Student: The target is a type II toxin-antitoxin system HicA family toxin from Pseudomonadota.

Target sequence: MYNIQKKRKGKQKCLPYGYNTWQGGAVKQSEFRRWLESQGVDVTNGTNHLKLRYHDKRSVMPRHPGDEIKDTLRKAILKQLGLN

Starting minibinder: DETIEELIEGFFFMARVGEPKEVEMIANDVIDKLEELARSAKSKKALKAELEKAKKALEERFKKSRLGKERKKLERKYVREFRRTIREIEKNIQ

Modelled complex:
């Protein structure tokens, strides 16, 4: 098992993509936000949400930067943006 | 900037896939936007136009929404709150 604690910089803990291979480890919303930005998603702040835009598609994510994002919500956002 | 229709779209998305707390958070953003429109409208006519867009979006999306019993109950609660807020704003148009 890879030692996660040794690589605490979020940059090196990029999510493996092929979403069906996502491990059971939790993903923080801040990490998912950074990944979305790396894919070209425009992410802007609202009061209680992040506004997500990718090409002509839109989605929304609740604003919980320290919280983990549920797999079902993450997958739904990706589907809504066409990044599935 | 985010339109009332975009926020309502986001609310119905979240009602389908989010946790109750997450649904509430987006619902609060819808309410906040409605109140902002009331404060910042340049004319009574412009405000009425924005409120009609909100009512139309709510009607269309609520009608199309297919959710299980508990999710539909929660969705309906917030849609009722949005409609109430719109009615209060309309009442205060002078």
């Amino acid at each position: 098992m890879y030692n996660i604690q040794k690589k605490r910089k979020g940059k090196q803990k990029c999510l493996p993509y092929g979403y069906n291979t996502w491990q059971g480890g939790a993903v923080k919303q801040s990490e998912f936000r950074r990944w979305l930005e790396s894919q070209g998603v425009d992410v802007t702040n609202g009061t209680n949400h992040l506004k997500l835009r990718y090409h002509d598609k839109r989605s929304v994510m609740p604003r919980h930067p320290g919280d983990e994002i549920k797999d079902t919500l993450r997958k739904a956002i990706l589907k809504q943006l066409g990044l599935n | 900037d985010e339109t009332i229709e975009e926020l309502i779209e986001g609310f119905f998305f979240m009602a389908r896939v989010g946790e109750p707390k997450e649904v509430e958070m987006i619902a609060n953003d819808v309410i906040d936007k409605l109140e902002e429109l009331a404060r910042s409208a340049k004319s009574k006519k412009a405000l009425k136009a924005e409120l009609e867009k909100a009512k139309k979006a709510l009607e269309e999306r609520f009608k199309k929404s297919r959710l299980g019993k508990e999710r539909k109950k929660l969705e309906r609660k917030y849609v009722r709150e949005f409609r109430r807020t719109i009615r209060e704003i309309e009442k205060n148009i002078q």

Tutor: All structures and outcomes here are computed rather than measured, so real binding may differ.

Student: The first trial makes E6→L and F13→Y in binder helix 1. E6 salt-bridges target R53 and touches R58, while F13 rests against target V60, L73, A76, I77 and Q80. Does this variant weaken or strengthen the association?

Tutor: Weakens it greatly, the predictions say, so the start remains our reference, the best design so far. No reliable complex emerges. Losing the salt bridge or burying a hydroxyl could each be responsible.

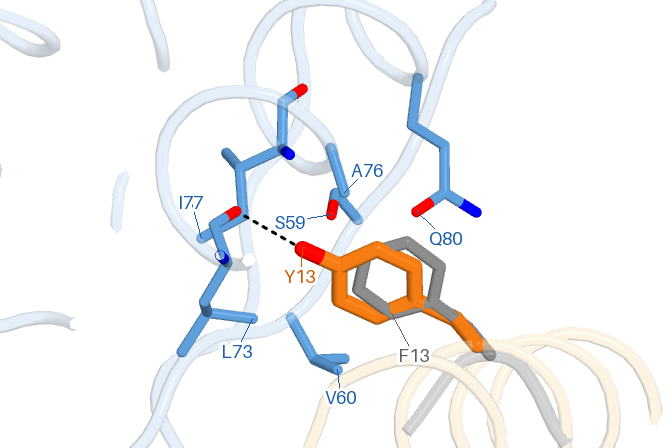
F13→Y, with the old side chain gray, the new one orange, and target residues including V60, L73 and I77 blue. These views use one predicted model apiece and draw its polar contacts as dashes; the text follows the consensus of the predictions, so the two can differ.

Student: In binder helix 2, E22 touches target P62, and I26 touches target H49. Is E22→Q with I26→E harmful or helpful?

Tutor: Harmful, by prediction. Both keep those contacts, and E26 adds a hydrogen bond to target H49, but packing elsewhere against target R58, V60 and P62 is lost. Neither mutation can be blamed alone.

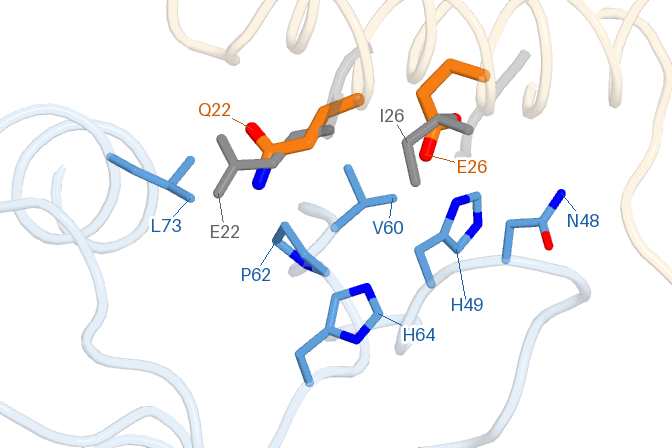
I26→E and E22→Q near target H49 and P62.

Student: Binder D29, in helix 2, lies against target N48 and H49 and hydrogen-bonds to both. Tell me what D29→N does to affinity.

Tutor: Lowers predicted affinity. N29 still hydrogen-bonds to both, but loses the packing and the bond to the target's N48 backbone. A carboxylate probably suits these donors better than an amide.

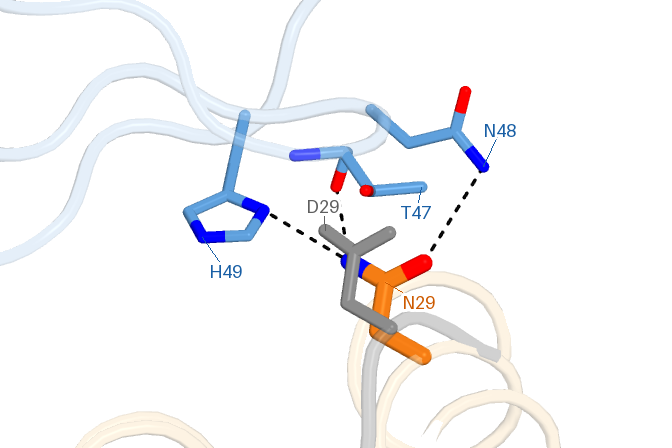
D29→N beside target T47, N48 and H49.

Student: Binder E6 pairs with target R53, and its neighbor L7 grazes target H49. Does E6→R with L7→P weaken or strengthen the association?

Tutor: A sharp weakening is predicted, with no dependable placement of the binder. Arginine may repel target R53 and R58, and proline may disrupt helix 1.

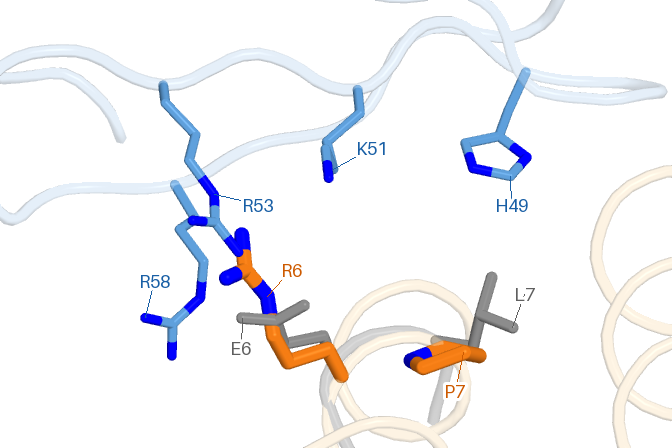
E6→R and L7→P, overlaid on the reference pose, near target H49, R53 and R58.

Student: E2, in a binder loop, hydrogen-bonds to target H49 and leans on H49 and K51. Is E2→Q harmful or helpful?

Tutor: Very harmful, as modelled. Q2 keeps those contacts, though binder M25 loses target P62 and R63. The local contacts don't explain the drop, but negative charge near target K51 may matter.

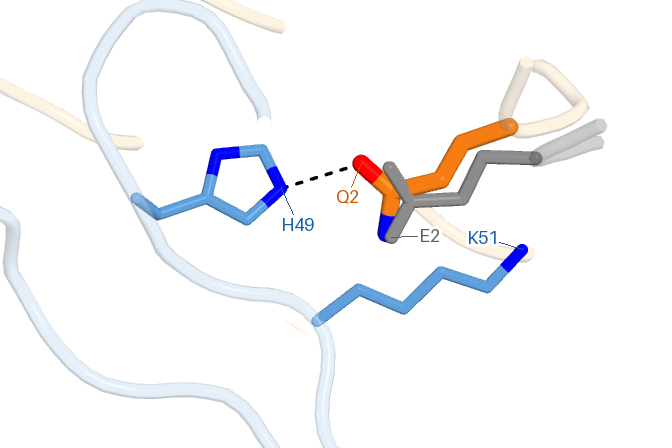
E2→Q beside target H49 and K51.

Student: E6→R returns with I26→W, replacing the binder's partners for target R53 and H49. Tell me what that does to affinity.

Tutor: Lowers expected affinity steeply, leaving the binding mode uncertain. Charge repulsion and tryptophan's bulk are both plausible causes.

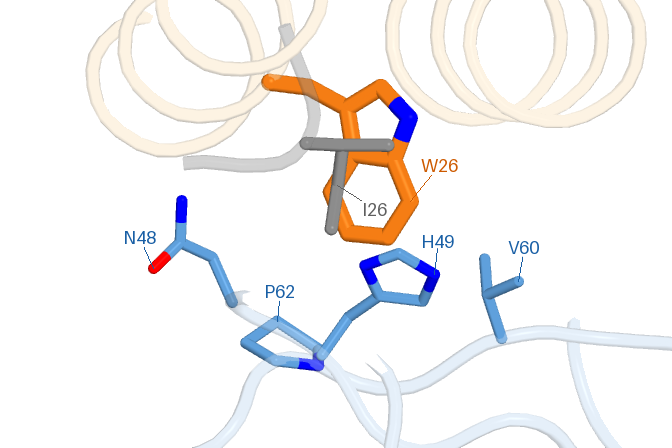
I26→W near target N48, H49, V60 and P62.

Student: F13→L alone changes the binder ring lying against target V60, L73 and I77. Does it weaken or strengthen the association?

Tutor: Weakens it greatly in the prediction, which finds no trustworthy arrangement. Leucine is hydrophobic too, so this patch seems to need the ring's size and shape.

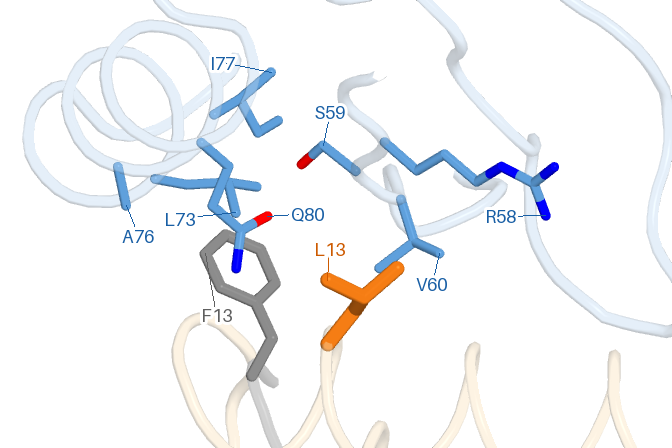
F13→L among target V60, L73, A76 and I77.

Student: Binder M14, in helix 1, contacts target V60, P62 and L73, and binder E22 also meets that proline. Is M14→W with E22→T harmful or helpful?

Tutor: Predicted to be very harmful, with no convincing complex to inspect. Tryptophan may crowd the patch, while threonine removes reach and charge.

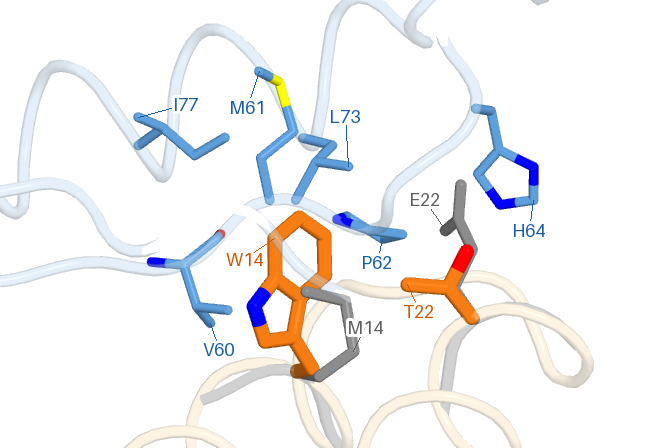
M14→W and E22→T, overlaid on the reference pose, near target V60, P62 and L73.

Student: Binder G10, in helix 1, only brushes target V60, and binder E52, in helix 3, has no lasting target contact. Tell me what G10→D with E52→K does to affinity.

Tutor: Raises predicted affinity, and both mutations enter the reference. D10 salt-bridges target R58 and sits against V60, although binder M14 and M25 lose some packing. K52 stays out of the interface, so the salt bridge is the likelier cause, but this trial doesn't isolate it.

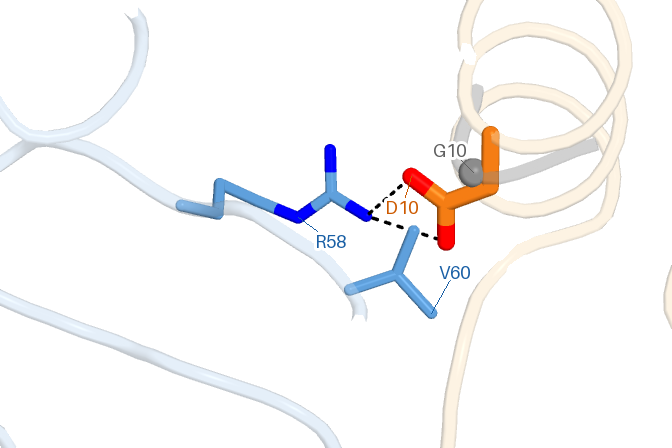
G10→D beside target R58 and V60.

Student: Does D10→W, replacing that new partner of target R58 and V60, weaken or strengthen the association?

Tutor: Weakens the modelled association greatly. W10 touches target K51 and V60, but that packing apparently cannot replace the salt bridge.

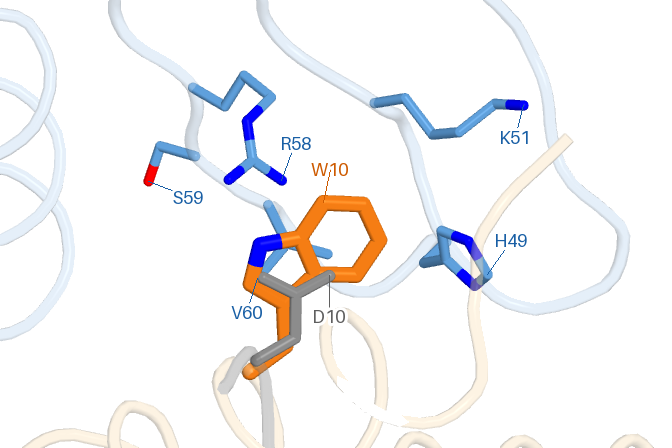
D10→W near target K51, R58 and V60.

Student: Binder F13 still spans target V60 and the helix carrying L73, A76, I77 and Q80. Is F13→M harmful or helpful?

Tutor: Very harmful, according to the predictions. M13 lies along target strand residues R58, S59 and V60, abandoning the helix, and nearby polar contacts rearrange. A flexible chain seems unable to bridge both surfaces as the ring does.

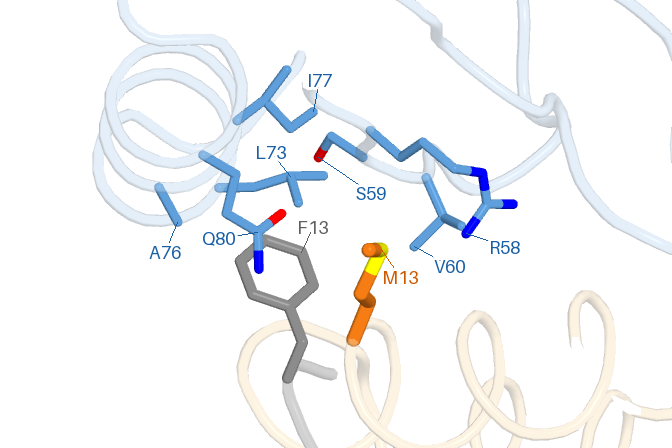
F13→M with target R58, S59, V60 and L73.

Student: Tell me what F13→V, at that same patch, does to affinity.

Tutor: Lowers computed affinity sharply, and the binder has no clear placement. Valine is probably too short to fill the ring's space.

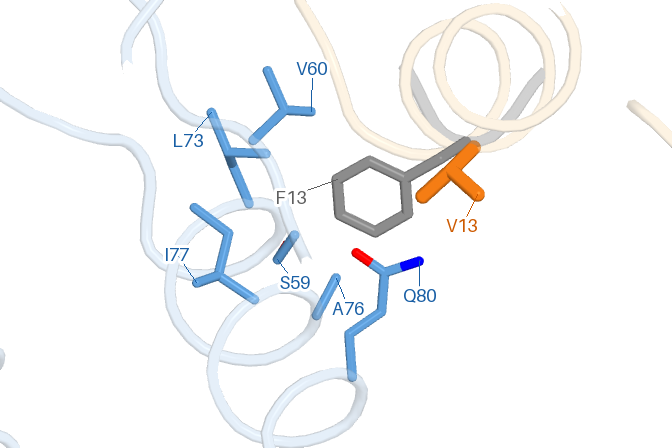
F13→V, overlaid on the reference pose, near target V60, L73 and I77.

Student: V17, in binder helix 1, touches target T72, L73 and A76. Does V17→T weaken or strengthen the association?

Tutor: Weakens it, as predicted. T17 keeps only target A76. Threonine has nearly valine's shape, so its hydroxyl likely suits this largely nonpolar surface poorly.

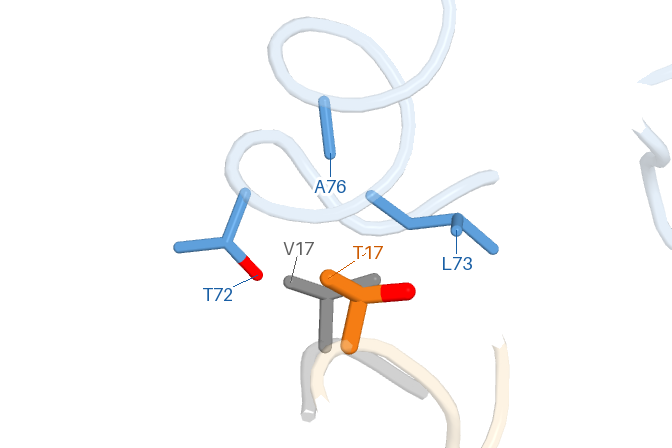
V17→T beside target T72, L73 and A76.

Student: V17→F changes that same contact, alongside S40→K at a helix 2 position with no stable target partner. Is the pair harmful or helpful?

Tutor: Helpful, by prediction, and both join the reference. F17 lies against target L73 and A76, and binder M14 regains target V60. K40 makes no lasting contact, so the larger hydrophobic face is the probable, though unisolated, cause.

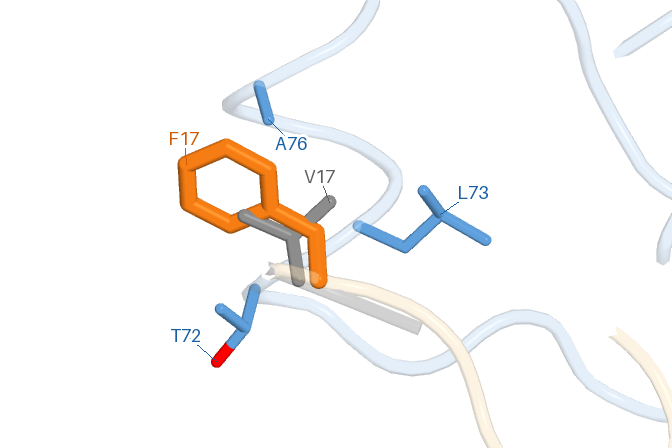
V17→F beside target T72, L73 and A76.

Student: Binder E2 now touches target K51 and salt-bridges target R58, which binder E6 also touches. Tell me what E2→R with E6→L does to affinity.

Tutor: Lowers predicted affinity greatly. R2 hydrogen-bonds to target H49 but puts positive charge near K51 and R58. L6 still meets target R58, without an acid's attraction. Both mutations probably spoil the charge match.

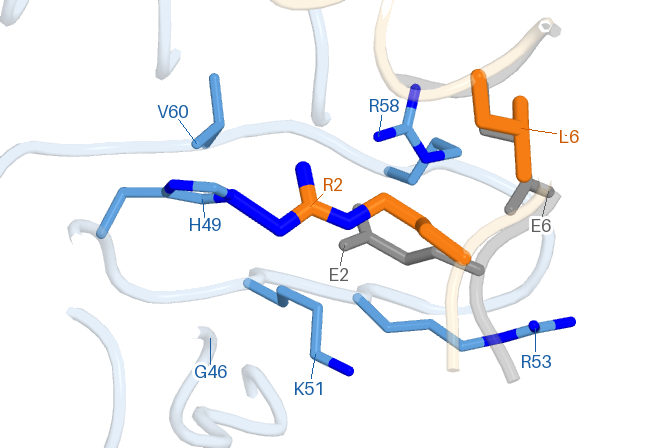
E2→R and E6→L near target H49, K51 and R58.

Student: Binder E6 and D10 both meet target R58, D10 through a salt bridge. Does E6→I with D10→M weaken or strengthen the association?

Tutor: A large weakening is expected. I6 touches target R58, and M10 touches target H49 and V60, but the bridge is gone. Hydrophobic contact again seems a poor substitute for acids here.

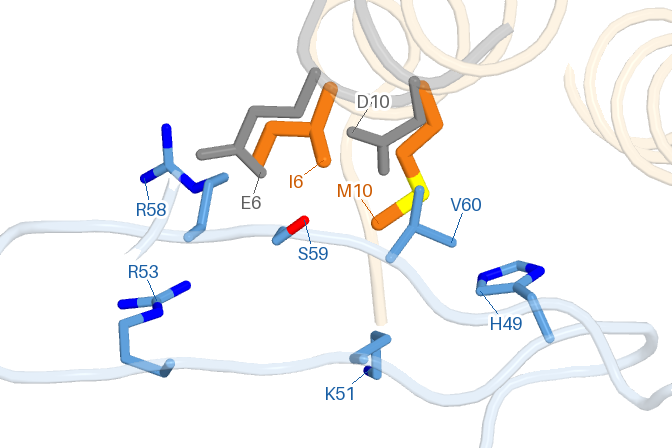
D10→M and E6→I near target H49, R58 and V60.

Student: Binder M14 currently contacts target V60 and L73. Is M14→I harmful or helpful?

Tutor: Helpful, the predictions say, so it enters the reference. I14 keeps both and adds target P62, while target H64 trades binder M25 for E22. A compact, branched side chain may fit this patch more snugly.

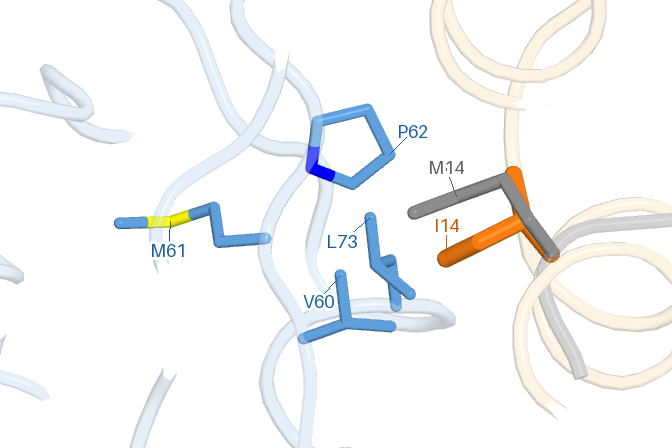
M14→I among target V60, P62 and L73.

Student: Binder E22 now rests against target P62 and H64. Tell me what E22→Q alone does to affinity.

Tutor: Lowers modelled affinity greatly. Q22 keeps both contacts. Elsewhere, binder I14 loses target L73 and binder F17 loses a contact with target T72, though binder E6 regains its bridge to target R53. Charge may help position the binder, but the local contacts don't explain the loss.

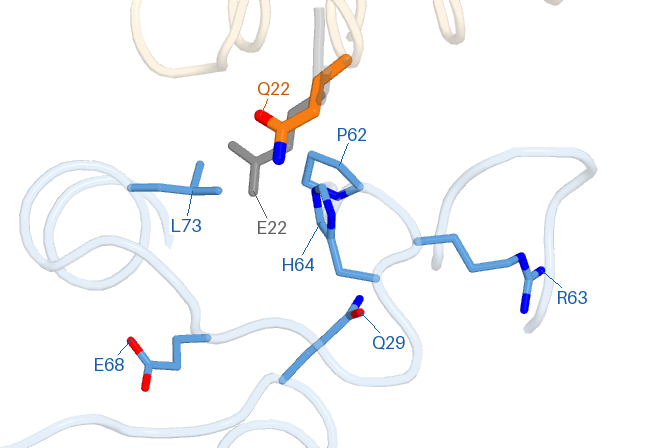
E22→Q near target P62, R63 and H64.

Student: Which design comes out best overall?

Tutor: The one carrying G10→D, M14→I, V17→F, S40→K and E52→K. It is predicted to be far better than the start, with a confidently modelled interface.

Final sequence: DETIEELIEDFFFIARFGEPKEVEMIANDVIDKLEELARKAKSKKALKAELKKAKKALEERFKKSRLGKERKKLERKYVREFRRTIREIEKNIQ

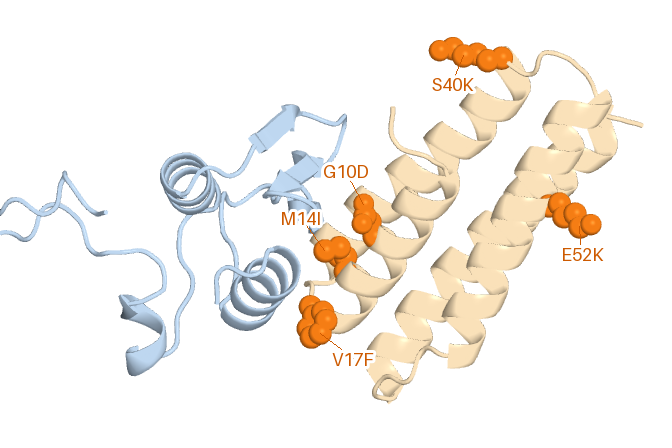
The final complex, with the target pale blue, the binder pale orange, and side chains that differ from the start as orange spheres.

Student: What does this target want from a binder?

Tutor: The predictions favor a hydrophobic center made of binder F13, I14 and F17, covering target V60, P62 and the helix around L73. Position 13 prefers phenylalanine to every replacement tried, 14 suits a branched aliphatic side chain, and 17 appears to suit a large nonpolar one.

Around that center they favor acids: binder E2 near target H49 and K51, binder E6, E9 and D10 around target R58, binder E22 by target P62 and H64, and binder D29 hydrogen-bonding to target N48 and H49. Binder M25 and I26 add packing against target N48 and H49, respectively.

They disfavor neutralizing the acids tested, even with similarly shaped amides, and putting a hydroxyl at position 17. Positive charge facing the target's basic strand, proline in helix 1 and tryptophan at 14 or 26 also look risky, though each appears only alongside another mutation.